# Mutating a minibinder against L-fucose mutarotase

The starting design was a 64-residue helical minibinder that lay with its second and third helices against a loop-rich surface of L-fucose mutarotase. All structures and outcomes here were computed rather than measured, and real binding may differ.

Target sequence: MLKGIHPALSPELLKTLAEMGHGDEIVLADAHFPAHSLHKNVIRADGISIDILLEAITPLFEFDAYVDAPLLMMKAVEGDSLDPNVETRYLNAIESAVGFTPNLTCLERFDFYTRAKQAYAVVVSGEIAKYGNIIIKKGVTPIL

Starting binder sequence: PDYAARSRELLARHPDSERGRRYYEFIQRAARYGRFAEDREAVQEGLRRALEQMRRVIEEEAAQ

On the binder's second helix, Arg22, Tyr23 and Phe26 gathered around target Phe100, flanked by salt bridges from Arg19 to target Glu95 and from Arg29 to target Glu62. Binder Tyr33, Ala37 and Val43 surrounded target Tyr66. On the third helix, Arg49 rested on target Asn103 and hydrogen-bonded to the adjoining strand. Each mutant was made from the parent, meaning the best design up to that point.

1. When A50M was introduced, the model predicted far tighter binding. Ala50, on the binder's third helix, had only grazed target Asn103, whereas methionine packed against target Phe100, Pro102 and Asn103. Its long, flexible, nonpolar side chain probably filled space that alanine left empty. Elsewhere, binder Tyr33 shifted its packing from target Tyr66 to Val140, and binder Phe26 left target Ala65. This mutant became the parent.

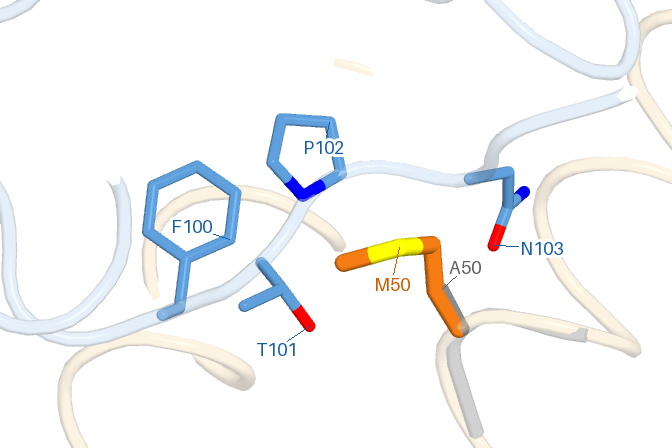
A50M is shown with the old side chain in gray, the new one in orange, and target Phe100, Thr101, Pro102 and Asn103 in blue. Dashes in these pictures mark polar contacts in a single prediction; some don't hold up in repeat predictions, and the text doesn't count them.

2. The prediction for G34A was reduced affinity. Gly34, on the binder's second helix, had brushed target Tyr66, but alanine found no steady partner. Binder Phe26 and Tyr33 regained their original packing, while Tyr33 lost its backbone hydrogen bond to target Tyr66 and binder Ala42 came off target Val67. The added methyl group may have changed how this region sat against the target loop. Gly34 stayed.

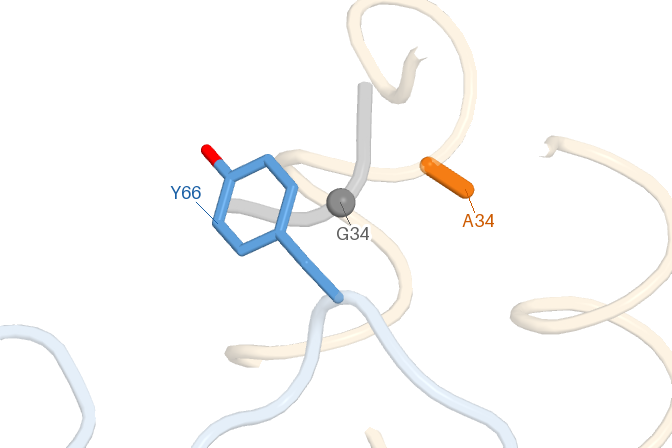
G34A is shown beside target Tyr66.

3. By the model's reckoning, the mutant carrying E45Y and R49A was a far weaker binder than the parent. On the third helix, Glu45 had leaned on target Asp68, where tyrosine made no lasting contact. Binder Arg49 had formed a salt bridge with target Asp68, packed against Asn103, and hydrogen-bonded to Thr105 and the Leu104 backbone. Alanine merely skimmed Asn103. Losing that network was a likely cause, but the paired changes could not be judged separately, and both were dropped.

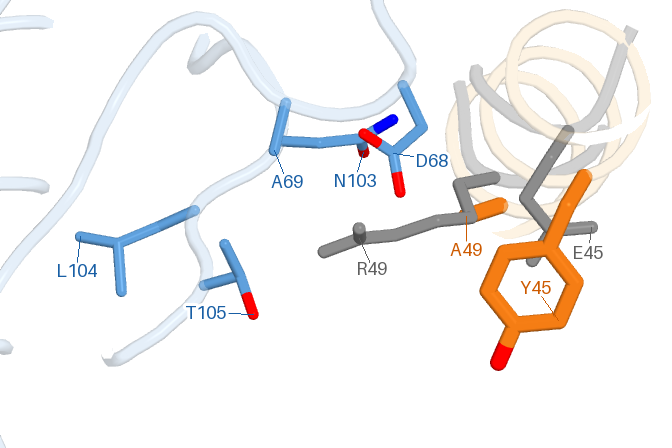
R49A and E45Y are shown with target Asp68, Asn103, Leu104 and Thr105.

4. With R22K, predicted binding tightened. On the binder's second helix, lysine lay against target Gly99 and Phe100 just as arginine had. Both side chains are positively charged, and lysine's smaller tip may have been easier to accommodate, but the contacts did not explain the gain. Lys22 was carried forward.

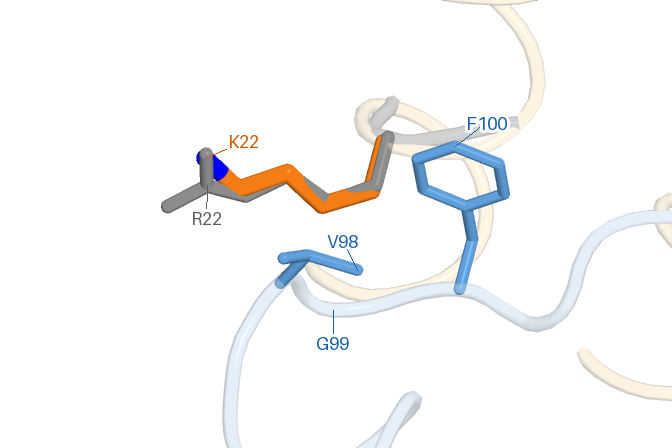
R22K is shown with target Val98, Gly99 and Phe100.

5. Q53F was computed to be strongly affinity-reducing. Gln53, on the binder's third helix, had only a glancing contact with target Thr101. The mutant could not be placed confidently on the target, so its contacts were unknown. A rigid aromatic ring may have been a poor match for this polar spot. The parent was retained.

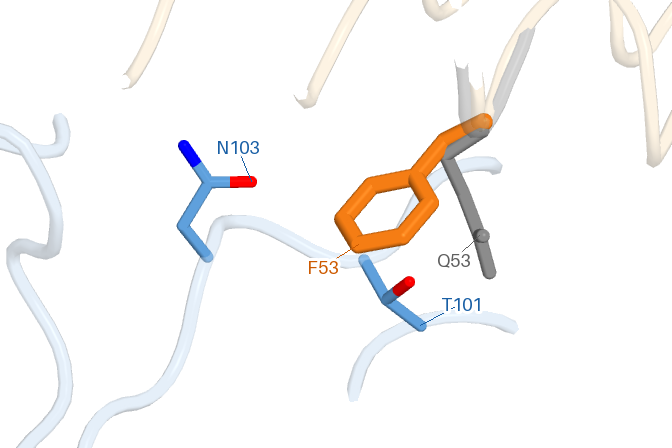
Q53F is overlaid on the parent's pose, near target Thr101 and Asn103.

6. The model judged the R49G mutant a far weaker binder than the parent. Glycine gave up the salt bridge to target Asp68 and the hydrogen bonds to target Leu104 and Thr105, and hardly reached Asn103. Contacts around target Tyr66 also rearranged. Here, replacing Arg49 was by itself enough for a large predicted loss, probably through the missing polar network, although glycine also tends to destabilize helices. Arg49 stayed.

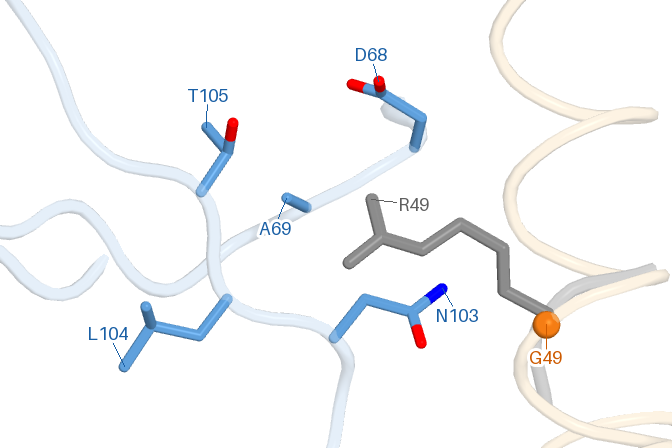
R49G is shown with target Asp68, Asn103, Leu104 and Thr105.

7. After F36Y, predicted binding held about steady. Phe36 sat in the loop between the binder's second and third helices and only brushed target Tyr66, as did its replacement. The added hydroxyl gained no partner on the target, and the parent kept Phe36.

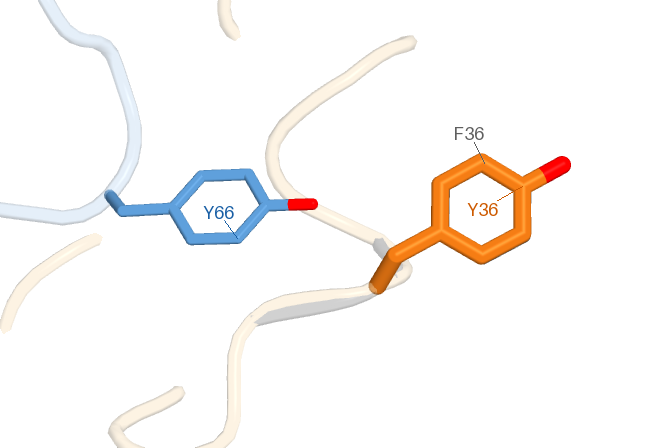
F36Y is shown beside target Tyr66.

8. The computed effect of F26Y was enhanced affinity. On the binder's second helix, the old and new rings both packed against target Phe63 and Phe100. Tyrosine thus preserved the aromatic cluster, but no new hydrogen bond to the target appeared to account for the improvement. Tyr26 joined Met50 and Lys22 in the parent.

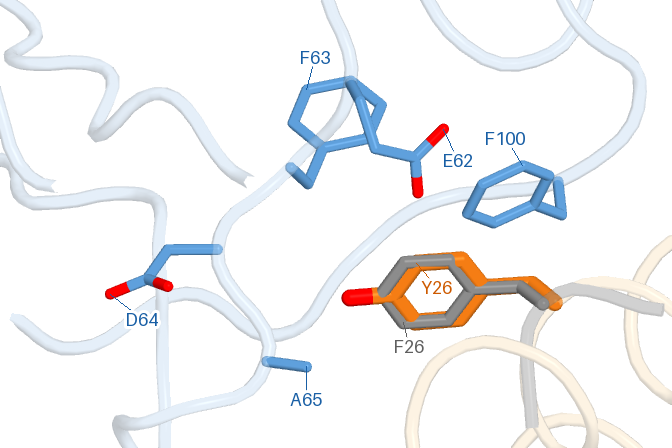
F26Y is shown with target Glu62, Phe63, Asp64, Ala65 and Phe100.

9. In the model's estimate, the A37V mutant bound far more weakly than the parent. Valine, in the binder's loop, packed against target Tyr66 as alanine had, while binder Arg49 lost its salt bridge to target Asp68. The branched side chain may have been too bulky for a close approach to Tyr66. The change was discarded.

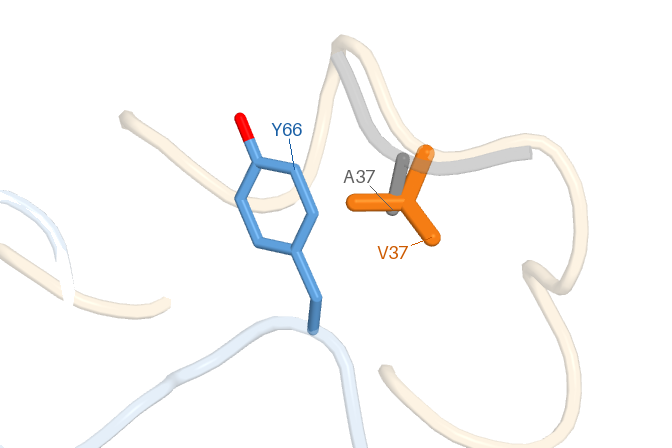
A37V is shown beside target Tyr66.

10. Introducing A37L gave far looser predicted binding. Leucine also remained against target Tyr66, and this time no contact was lost elsewhere. The broken salt bridge seen with valine therefore could not explain both results. A simpler inference was that this position had room for little more than a methyl group. Ala37 stayed.

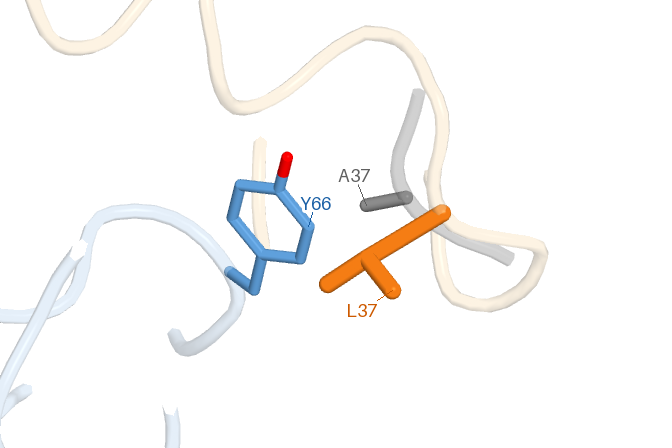
A37L is shown beside target Tyr66.

11. F36E was predicted to be roughly affinity-neutral. Glutamate, like phenylalanine, made only marginal contact with target Tyr66. Exchanging an aromatic ring for a negative charge is a drastic chemical step, so the lack of response suggested that this loop side chain contributed little to the interface. The parent was unchanged.

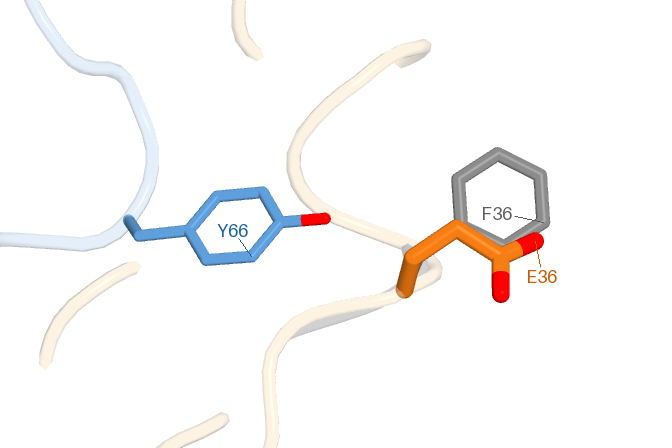
F36E is shown beside target Tyr66.

12. As modelled, the mutant combining A37L and R49M was a far weaker binder than the parent. Binder Ala37 had rested on target Tyr66, and binder Arg49 had linked target Asp68 with Leu104 and Thr105. No reliable placement emerged for the mutant. Methionine is long but lacks arginine's charge and hydrogen-bond donors. Its share of the loss was unclear, however, because A37L had been very costly alone. Neither change was kept.

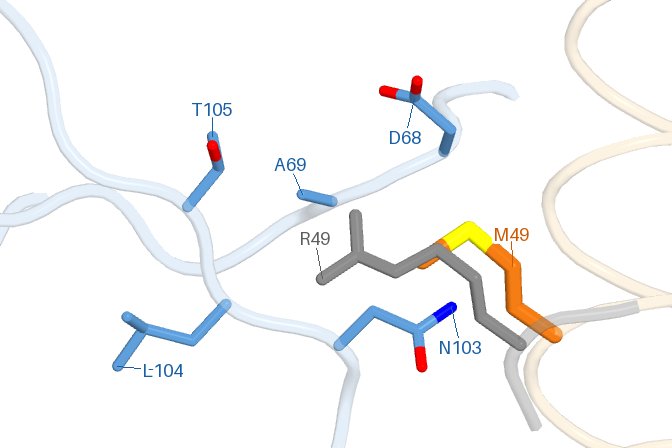
R49M is shown with target Asp68, Asn103, Leu104 and Thr105.

13. When K22R and Q53N were introduced together, predicted binding became far looser. Arginine lay against target Gly99, as lysine had. By now the parent's Gln53 hydrogen-bonded to target Thr101 and Asn103, which asparagine, one methylene shorter, scarcely reached. Binder Tyr26 also lost its packing against target Phe63. Shorter reach was a plausible cause, but K22R reversed an earlier gain, so either change could have contributed. Both were dropped.

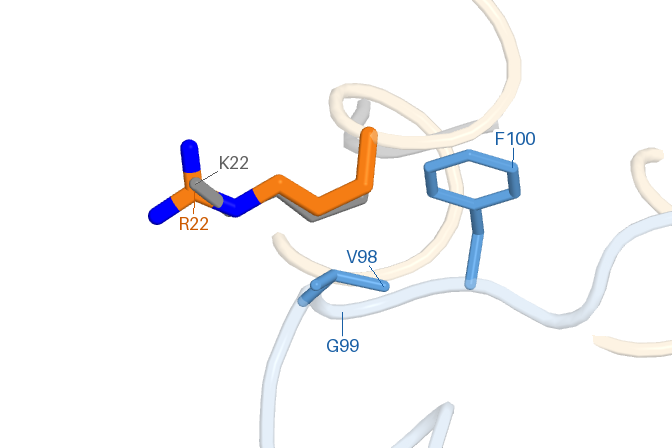
K22R is shown with target Val98, Gly99 and Phe100.

14. The prediction for V43I was sharply reduced affinity. Val43, on the binder's third helix, had packed against target Tyr66, whereas isoleucine met Val67. Binder Ala37 lost target Tyr66 too, and binder Arg29 and Tyr33 left target Pro142 and Val140, respectively. New contacts, including a hydrogen bond from binder Tyr26 to the target Asp64 backbone, did not compensate. One extra carbon apparently shifted the wider interface. Val43 stayed.

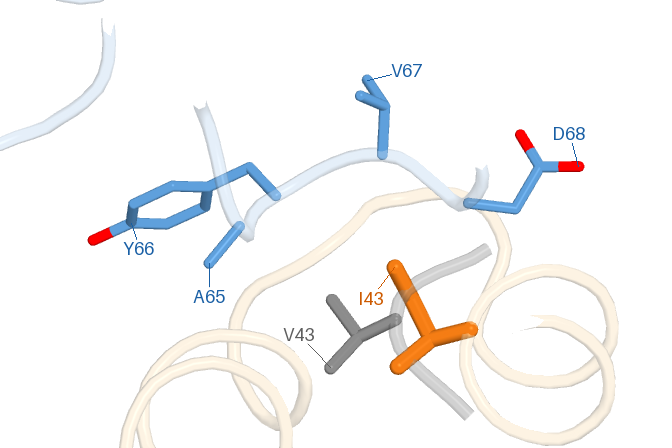
V43I is shown with target Ala65, Tyr66, Val67 and Asp68.

15. By the model's reckoning, the F36V mutant was about as good a binder as the parent. Valine, like phenylalanine, only grazed target Tyr66. Aromatic, acidic and branched replacements had now all been tolerated, consistent with a position at the interface's edge. Phe36 was retained.

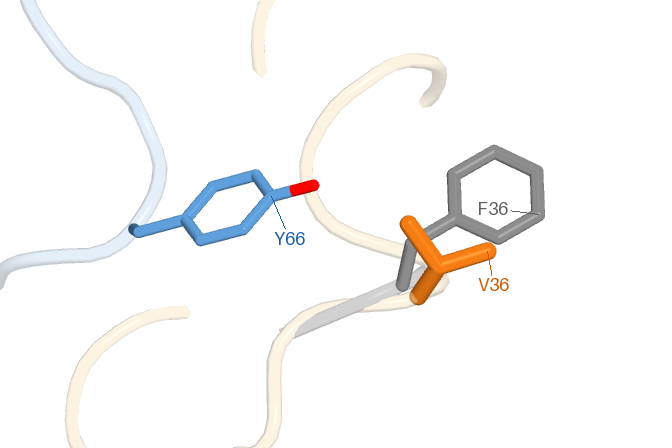
F36V is shown beside target Tyr66.

16. With R29N, the model expected far looser binding. Arg29, on the binder's second helix, had formed a salt bridge with target Glu62 and rested against Pro142. Short, neutral asparagine could probably do neither, although the mutant's position on the target was too uncertain to confirm this. The parent kept Arg29.

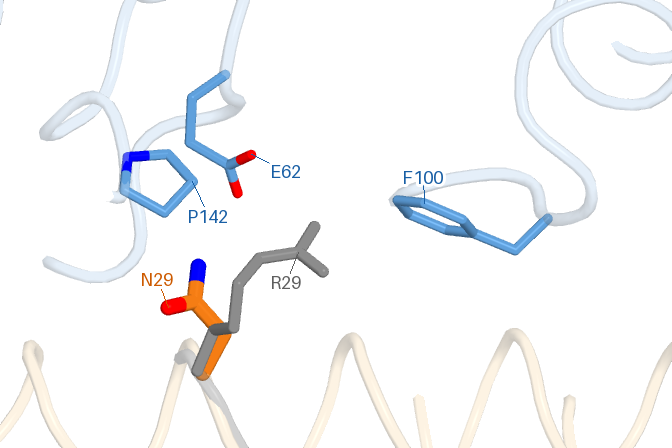
R29N is overlaid on the parent's pose, near target Glu62, Phe100 and Pro142.

17. Together, A30I and Q53K were computed to be affinity-enhancing. On the binder's second helix, isoleucine packed against target Ala65, which alanine had only skimmed in the parent. Binder Lys53 kept glutamine's hydrogen bonds to target Thr101 and exchanged Asn103 for the Pro102 backbone, whose carbonyl suits lysine's amino group. Binder Tyr23 gained a hydrogen bond to target Glu95, binder Tyr26 reached target Pro102, and binder Met50 left target Phe100. Neither change could be credited alone, and both entered the parent.

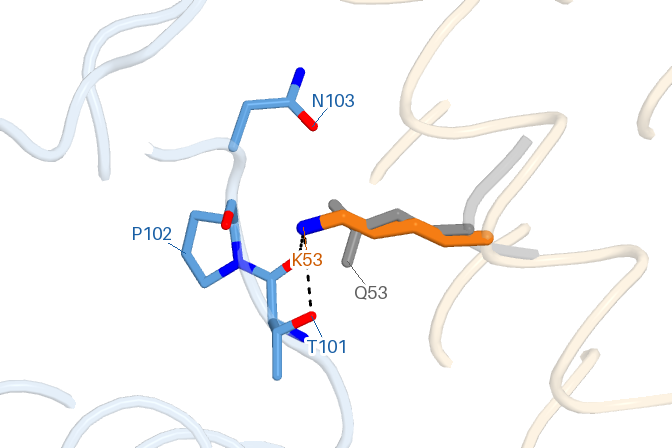
Q53K is shown with target Thr101, Pro102 and Asn103.

18. The model rated the mutant with Y26F and D39I a far weaker binder than the parent. Binder Tyr26 had nestled against target Phe63, Phe100 and Pro102, while Asp39, in the binder's loop, had hardly touched target Tyr66. The mutant gave no dependable arrangement to inspect. Y26F undid an earlier gain, and D39I may have disturbed the loop, since aspartate often stabilizes turns, but their effects could not be separated. Neither was adopted.

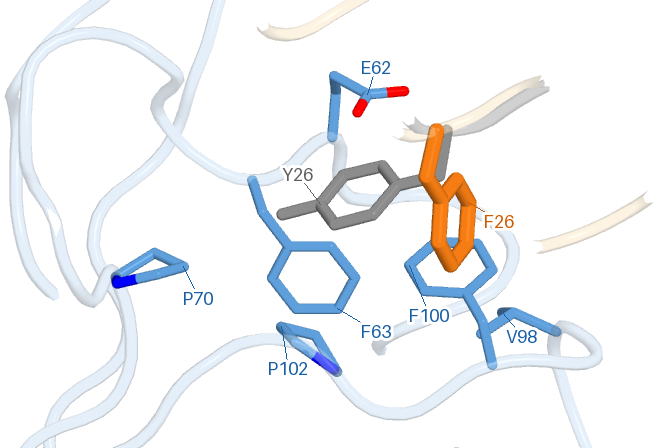
Y26F is overlaid on the parent's pose, near target Phe63, Phe100 and Pro102.

The best design overall was mutant 17, which carried R22K, F26Y, A30I, A50M and Q53K. It was predicted to bind far better than the starting design, and its interface was modelled with confidence.

Final binder sequence: PDYAARSRELLARHPDSERGRKYYEYIQRIARYGRFAEDREAVQEGLRRMLEKMRRVIEEEAAQ

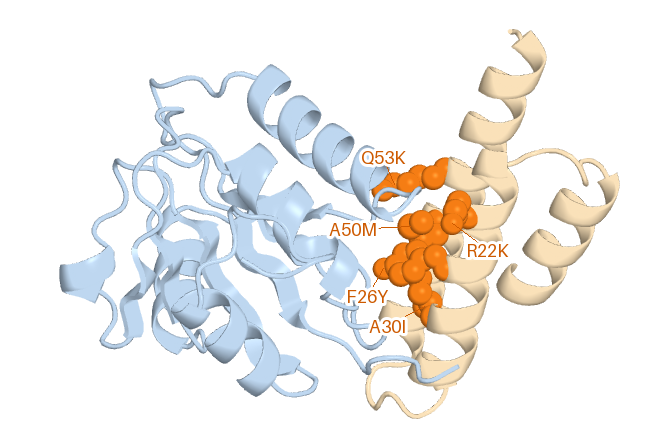
The final complex is shown with the target in pale blue, the binder in pale orange, and side chains that differ from the start as orange spheres.

Against this target, the predictions favored aromatic and nonpolar packing around target Phe63, Phe100 and Pro102, supplied by tyrosines at binder positions 23 and 26 and a methionine at 50. Around that patch they favored long, positively charged binder side chains: Arg49 reaching target Asp68 and the Leu104 backbone, Arg29 facing target Glu62, and lysine in preference to arginine at 22. A long hydrogen-bond donor at binder position 53 and a larger nonpolar residue at 30 were favored as a pair, Lys53 with Ile30.

Near target Tyr66, the predictions favored keeping the binder compact, with Gly34, Ala37 and Val43, while position 36 tolerated every replacement tried. They argued against enlarging those compact residues, replacing Arg29 or Arg49 with shorter neutral ones, or placing phenylalanine at 53.